Interviewer: The target is a cyclophilin-like domain-containing protein from Ruminococcus.

Target sequence: MAYEAHLTRADLWVYDKEPITFDEVKALTLPDGFEAVENCTFSDGAVSISLGKCAVYTRPDGVKNFLIFGNGAPSFKILSEEDAKPFIKLAELLGAKVQGDDGEIYTHEGVQWE

Starting minibinder sequence: GYVVEIEIFDGPVVHYVTMDLPSLGDVPEAFARLRALNVFDVDDIERSALPLADRFRSSELTHETPDYRIRLRRAN

Backbone model:
């Protein structure tokens, strides 16, 4: 039941037929705190978990958020407008916007509905 | 070892997770670690995965719901 936001060039992320790819993101000079990771892996020595291709944002306090690439528009978990801010910067470099599950648009000036 | 492959369906988006495990007894810890990342809600997925781990022999097992697919296999 996690609420997500999506980087999309389409009007609605649900119908995005030309989704942003990991390769597009990897080709950027990424904003501060972002790293493009081909195989985002977590290991404790005995157990290894791979999330596949991610753009990982690390806050100055070390807390991470993950842009996950799948079959559609890439997405990240969003709990507040603050979570969206680094992703808005990334979206601008891609000619894209940040759109929540319900269709609202996150901008530098706040949340826009419609 | 063993591999648990999970596809998580969220509308048109599919999220891919792979767990590389030395033992099927590690499945609960792998889910605890995945849960700690706070990327996915995995409670229902884990509830489905544990019975697969219990009955796994040698052939790939698959479990699919409208929200996700789990594949369990031996590592190459």
């Amino acid at each position: 039941m996690a609420y997500e936001a999506h980087l999309t060039r389409a009007d609605l992320w649900v119908y995005d037929k030309e989704p942003i790819t990991f390769d597009e993101v990897k080709a950027l000079t990424l904003p501060d705190g972002f790293e493009a990771v081909e195989n985002c892996t977590f290991s404790d020595g005995a157990v290894s978990i791979s999330l596949g291709k991610c753009a990982v944002y690390t806050r100055p306090d070390g807390v991470k958020n993950f842009l996950i690439f799948g079959n559609g528009a890439p997405s990240f978990k969003i709990l507040s407008e603050e979570d969206a801010k680094p992703f808005i910067k990334l979206a601008e470099l891609l000619g894209a916007k940040v759109q929540g599950d319900d269709g609202e648009i996150y901008t530098h000036e706040g949340v826009q509905w419609e | 070892g063993y591999v648990v492959e999970i596809e998580i369906f969220d509308g048109p988006v599919v999220h891919y997770v792979t767990m590389d495990l030395p033992s099927l007894g590690d499945v609960p810890e792998a889910f605890a670690r995945l849960r700690a990342l706070n990327v996915f809600d995995v409670d229902d997925i884990e509830r489905s995965a544990l019975p697969l781990a219990d009955r796994f022999r040698s052939s790939e097992l698959t479990h699919e719901t409208p929200d996700y697919r789990i594949r369990l296999r031996r590592a190459n």

Designer: Every structure and binding outcome discussed here is computed, not measured.

Interviewer: The first candidate is M19Q. The binder's M19, on its second strand, only grazes target S48 and I49. Does the edit leave predicted affinity intact?

Designer: No, predicted affinity drops, and no reliable bound arrangement emerges. Methionine may help hold the binder's own hydrophobic core together, a job that suits a polar amide poorly. The starting design remains our template, the best so far.

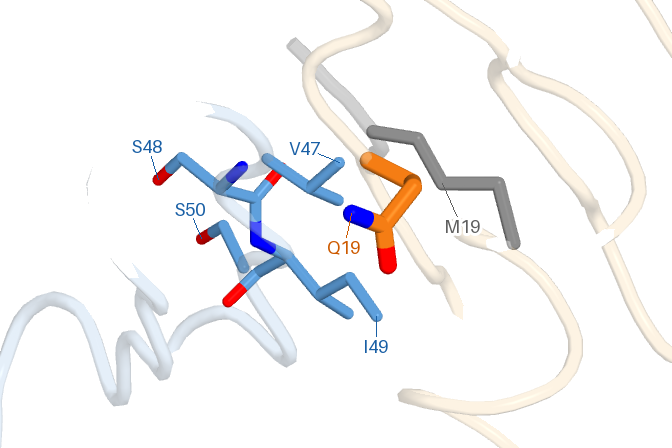
M19Q is overlaid on the template's pose near target S48 and I49, with the old side chain gray, the new one orange and target residues blue. Each close-up shows one of several predicted models, with close polar atoms joined by dashes; the description keeps to bonds found in a majority of the models.

Interviewer: Next, M19T comes with N38G, in a binder loop where N38 brushes target K77. Is the target expected to be bound less tightly?

Designer: Yes, much less tightly, with no dependable pose. Threonine is shorter and more polar than methionine, and glycine could loosen the loop, but their effects can't be separated.

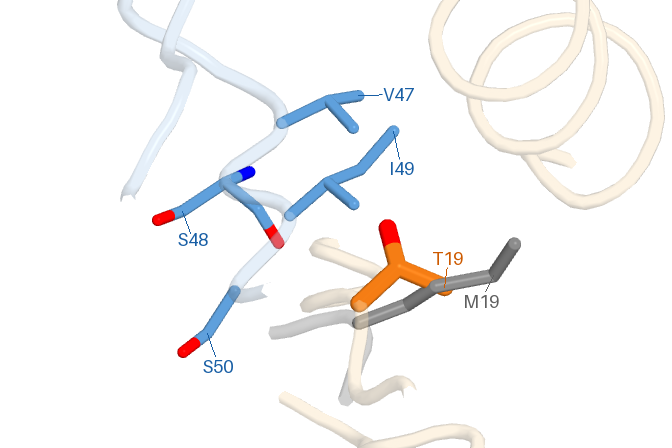
M19T is overlaid on the template's pose beside target V47, S48, I49 and S50.

Interviewer: Now M19N with R33S. The binder's R33, on its first helix, rests against target S43. Does the pair reduce predicted binding?

Designer: Yes, sharply, and the binder's placement is uncertain. Position 19 again turns polar, while serine lacks arginine's reach toward the target. Either could contribute.

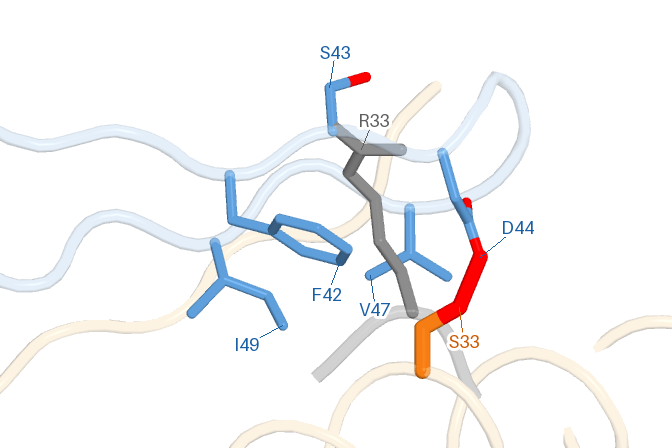
R33S is shown with target F42, S43, D44, V47 and I49.

Interviewer: On the same helix, A30 lies lightly against target V47 and I49, and L34 packs against I49. Is A30V with L34N a predicted improvement or a regression?

Designer: A large regression, without a trustworthy pose. Valine may crowd a tight spot, and asparagine puts a polar group where leucine met a hydrophobic surface. Neither edit is tested alone.

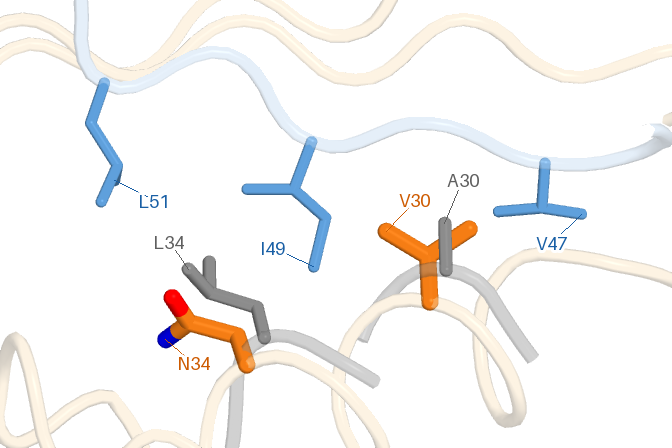
A30V and L34N are shown with target V47, I49 and L51.

Interviewer: What about M19S alone, replacing the methionine that skims target S48 and I49? Does it lose affinity in the model?

Designer: Yes, modelled affinity is lost, and the pose is again unresolved. Every replacement tried here is more polar than methionine and appears in a poorer candidate. I infer that hydrophobic bulk matters at 19 despite its faint contact with the target.

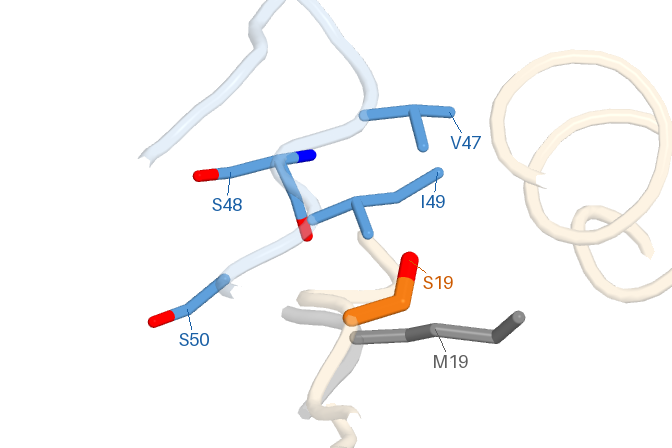
M19S is overlaid on the template's pose beside target V47, S48, I49 and S50.

Interviewer: The binder's P22, in the loop after the second strand, sits against target A46. Does P22V leave predicted affinity intact?

Designer: Yes, it is about the same. Valine makes no consistent contact with the target, which suggests that the touch on A46 contributes little. The template keeps its proline.

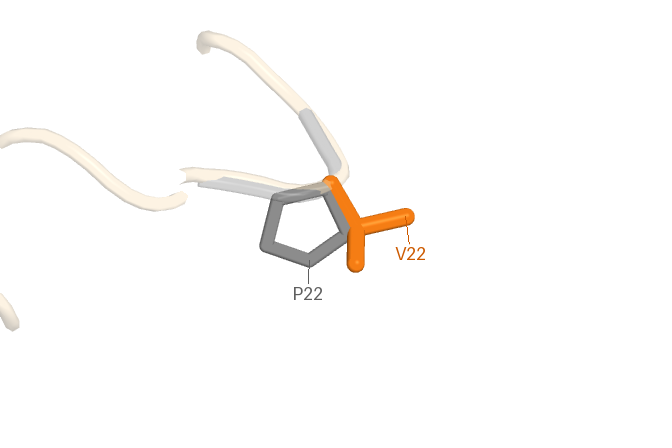
P22V is shown with the old binder overlaid on the new pose, and no target residue is near enough to be drawn.

Interviewer: Take V17P with T18D, on the second strand. Binder V17 packs against target L51, and T18 pairs backbone to backbone with target S50. Is looser binding predicted?

Designer: Yes, far looser, with no convincing pose. Proline lacks a backbone NH and distorts strands, and aspartate is also a poor strand former. Together they probably disrupt the edge that pairs with the target.

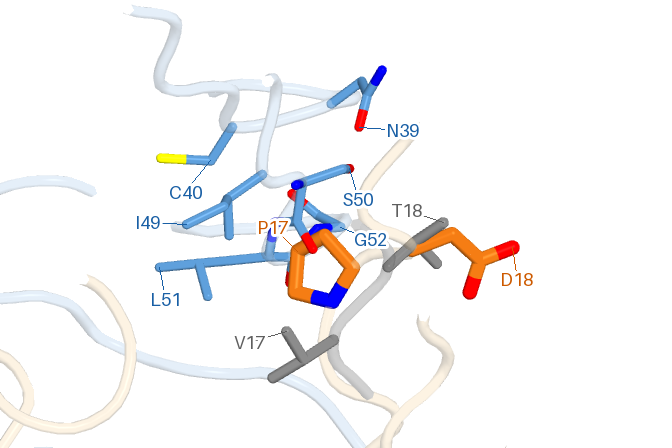
V17P and T18D are overlaid on the template's pose near target I49, S50, L51 and G52.

Interviewer: Now L34Y by itself, changing the helix leucine that leans on target I49. Does it reduce predicted binding?

Designer: No, it increases it. Tyrosine packs against target L51, plausibly because its ring reaches farther across the hydrophobic surface. Elsewhere, binder V14 gains a backbone hydrogen bond with target N71, while binder D10 and Y16 pick up contacts with W13 and G70, respectively. This candidate becomes the template.

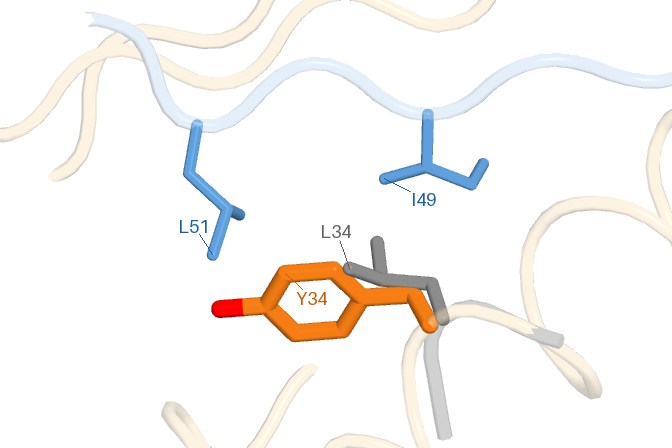
L34Y is shown with target I49 and L51.

Interviewer: Next are D20E and R33Y. Binder D20 pairs through its backbone with target S48. In this template, R33 lies against target D44 and V47, with a salt bridge to D44 and a hydrogen bond to its backbone. Is the pair a predicted improvement or a regression?

Designer: An improvement. E20 keeps the backbone bond to S48. Y33 gives up the salt bridge but packs against target F42, S43, D44 and I49, and hydrogen-bonds to the S43 backbone. Binder H15 also gains a hydrogen bond to target E4, though some packing elsewhere is lost. A ring with a polar tip may suit this mixed surface, but neither edit can be credited alone. Both enter the template.

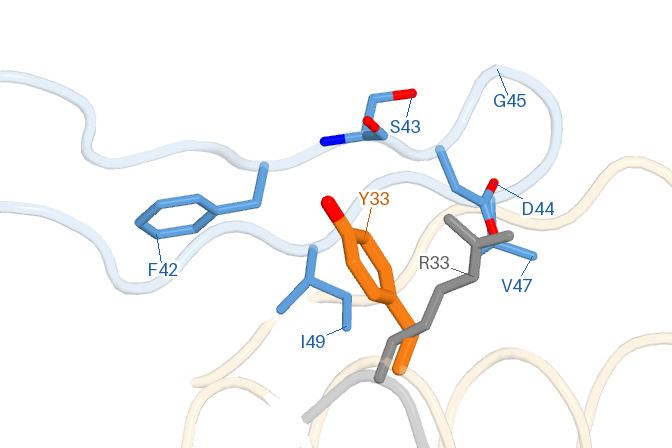
R33Y is shown with target F42, S43, D44, G45, V47 and I49.

Interviewer: That H15, on the binder's second strand, now has its hydrogen bond to target E4. Does H15R lose predicted affinity?

Designer: Yes, it does. Arginine forms a salt bridge with E4, packs against target I68 and hydrogen-bonds to S75, while binder V13 loses touch with target A73. Those contacts don't explain the decline. Immobilizing a long, flexible side chain may cost more than it returns. H15 stays.

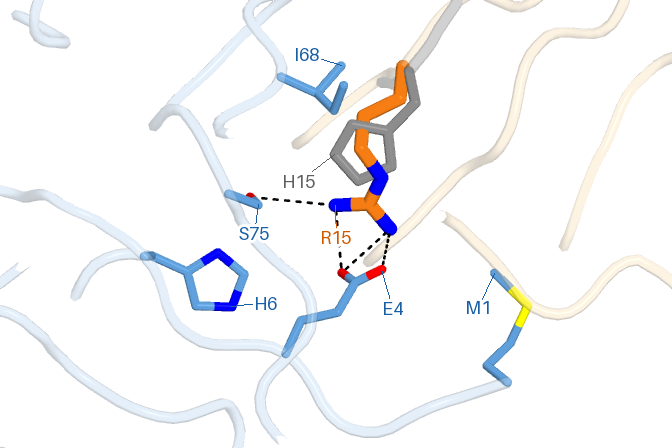
H15R is shown with target M1, E4, H6, I68 and S75.

Interviewer: Y34L restores the original leucine, where the template's tyrosine now touches both target I49 and L51. Is predicted affinity left intact?

Designer: Predicted affinity actually increases. Leucine packs against I49 alone. Binder H15, Y16 and D26 gain packing against target E4, N71 and V47, respectively, while Y33 loses its F42 contact and its bond to the S43 backbone. Tyrosine at 34 helps in the earlier background, but once E20 and Y33 are present, leucine does better. Perhaps neighboring tyrosines compete for room. The template takes L34 and keeps E20 and Y33.

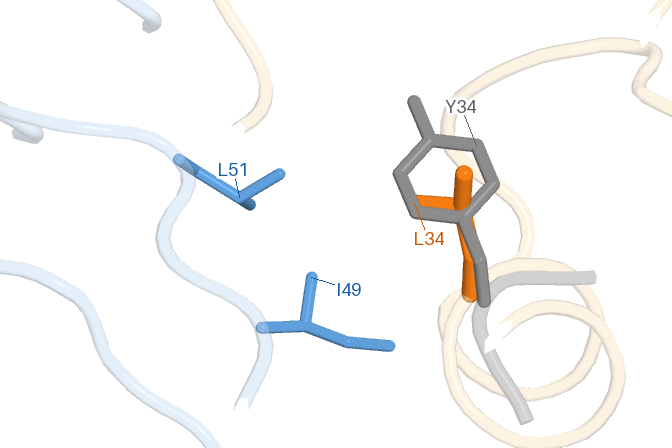
Y34L is shown with target I49 and L51.

Interviewer: Then L34I swaps that leucine, on target I49, for its isomer. Will the target be bound less tightly in the model?

Designer: Yes, far less tightly. Isoleucine touches target V47 as well as I49, but binder Y33 loses its hydrogen bond to D44 and its packing on I49, and binder L37 leaves L51. Isoleucine branches next to the backbone, unlike leucine or tyrosine, and may unsettle how the helix sits. We keep leucine.

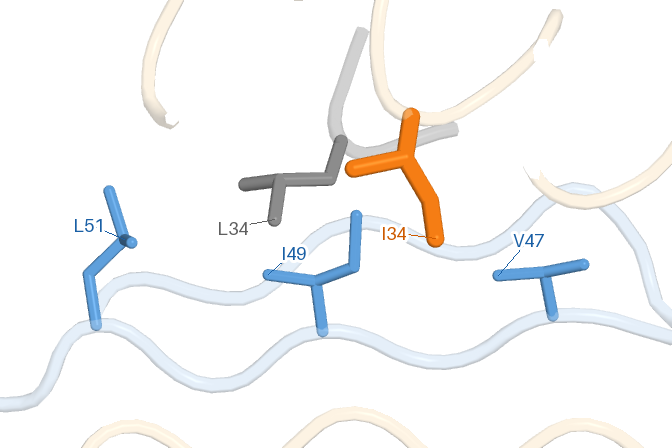
L34I is shown with target V47, I49 and L51.

Interviewer: Consider E20Q with D26L. Binder E20 has the backbone bond to target S48, and D26, on the first helix, touches target V47. Do they reduce predicted binding?

Designer: No, it holds about level. Q20 keeps the backbone bond and L26 still meets V47. Binder Y33 trades its D44 hydrogen bond and V47 contact for packing against F42 and S43. Neither negative charge seems essential, though opposing effects could cancel. The template is unchanged.

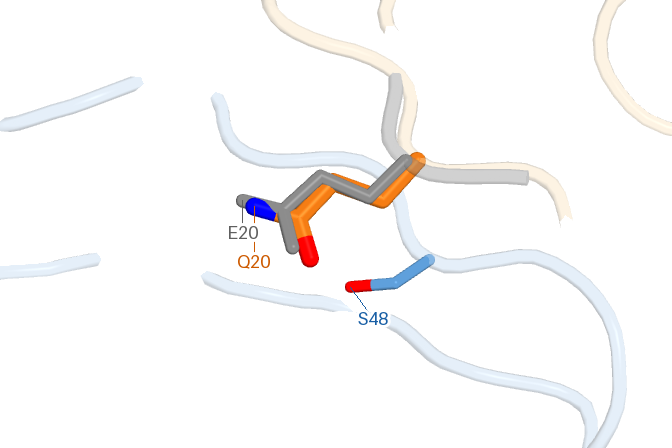
E20Q is shown with target S48.

Interviewer: Binder L21, at the end of the second strand, packs against target V47. Is L21Q a predicted improvement or a regression?

Designer: A large regression. Glutamine only skims target A46 and V47, and the whole pose shifts, with binder D10 and P12 moving against target N71. Leucine probably anchors this end of the strand through hydrophobic packing that an amide can't reproduce.

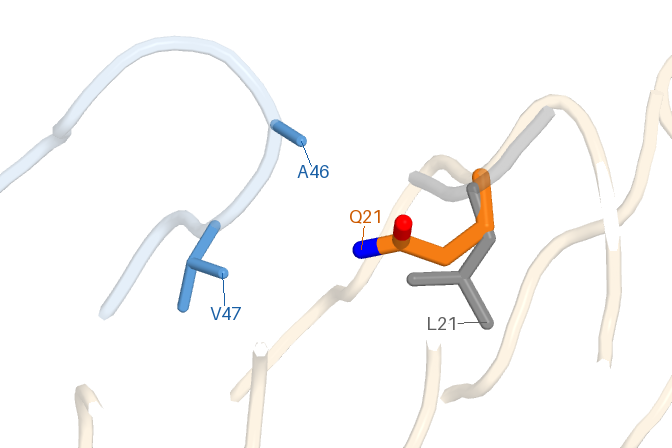
L21Q is shown near target A46 and V47, with the old binder overlaid on the new pose.

Interviewer: Farther back along that strand, Y16 lies against target G70 and N71. Does Y16I lose predicted affinity?

Designer: Yes, it falls. Isoleucine makes only glancing contact with target S50 and L51. Binder V14's backbone pairing with N71 gives way to a different hydrogen bond, and H15 stops packing against target E4. A broad ring likely covers this target loop better than a short, branched side chain. Y16 stays.

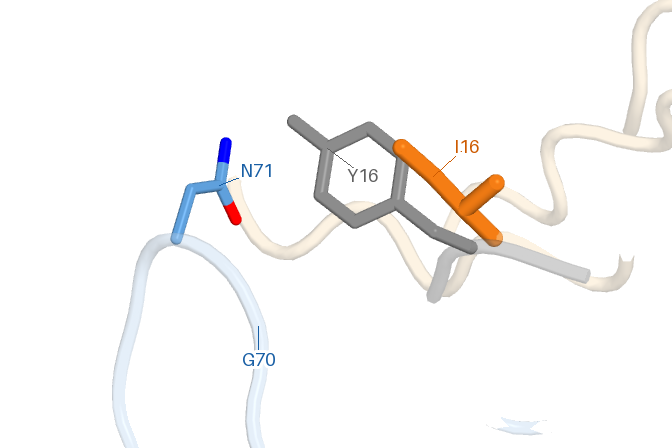
Y16I is shown with target G70 and N71.

Interviewer: Binder V14, on the same strand, both packs against target N71 and pairs with its backbone. Does V14S leave predicted affinity intact?

Designer: No, it drops. Serine preserves the pairing and makes another hydrogen bond to N71, but the packing there disappears, both from this position and from binder Y16. Valine's bulk and preference for strands seem to be worth more than the added bond.

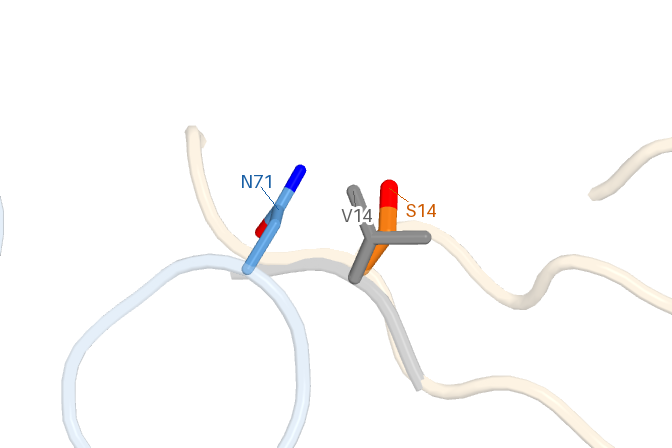
V14S is shown with target N71.

Interviewer: Now A30E, at the helix alanine that just reaches target V47 and I49. Is the target expected to be bound less tightly?

Designer: Yes, much less tightly, and no credible pose results. Glutamate probably forces bulk and charge into a narrow hydrophobic space. The earlier candidate containing A30V is consistent with limited room, though it also carries L34N.

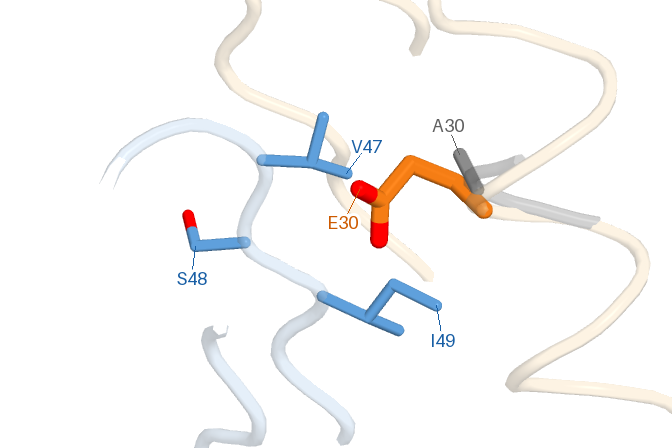
A30E is overlaid on the template's pose beside target V47, S48 and I49.

Interviewer: Which design comes out best overall?

Designer: The template left by Y34L, which differs from the start only by D20E and R33Y. Its predicted binding is far better than the starting design's, and its interface is modelled with confidence.

Final sequence: GYVVEIEIFDGPVVHYVTMELPSLGDVPEAFAYLRALNVFDVDDIERSALPLADRFRSSELTHETPDYRIRLRRAN

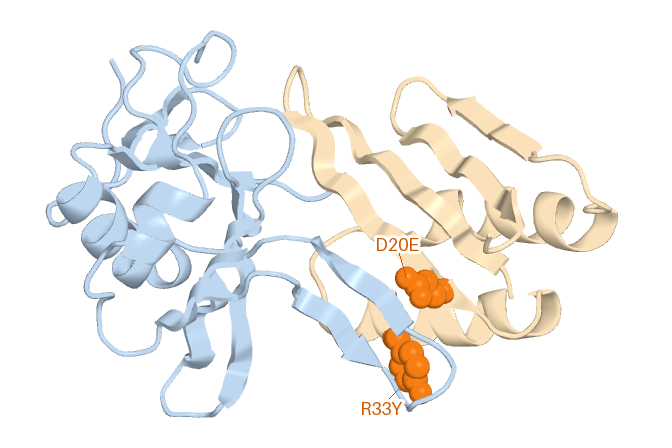
The final complex is shown with the target pale blue, the binder pale orange and the side chains that differ from the start as orange spheres.

Interviewer: So what does this target want from a binder?

Designer: The predictions favor a regular strand whose backbone pairs with the target: binder V14 with N71, T18 with S50, and E20 with S48. Along it, they prefer valine at 14, histidine at 15 facing target E4, and an aromatic ring at 16 over target G70 and N71. They also favor hydrophobic side chains at 19, probably as support, and at 21, against target V47.

On the helix, they favor a small residue at 30 and tyrosine at 33, tested together with E20, lying across target D44, V47 and I49. Beside that tyrosine, leucine is preferred at 34, against I49. Binder L37, V39 and F40 extend the hydrophobic contact over target F42, L51, F66 and I68, though no edit tests them. Positions 20, 22 and 26 look more forgiving.

The predictions argue against polar replacements at 14, 19 and 21, strand-breaking residues at 17 and 18, a large charged group at 30, and isoleucine at 16 or 34. They also warn that a new salt bridge, as with H15R, need not help, and that an edit like L34Y deserves another look once its neighbors change.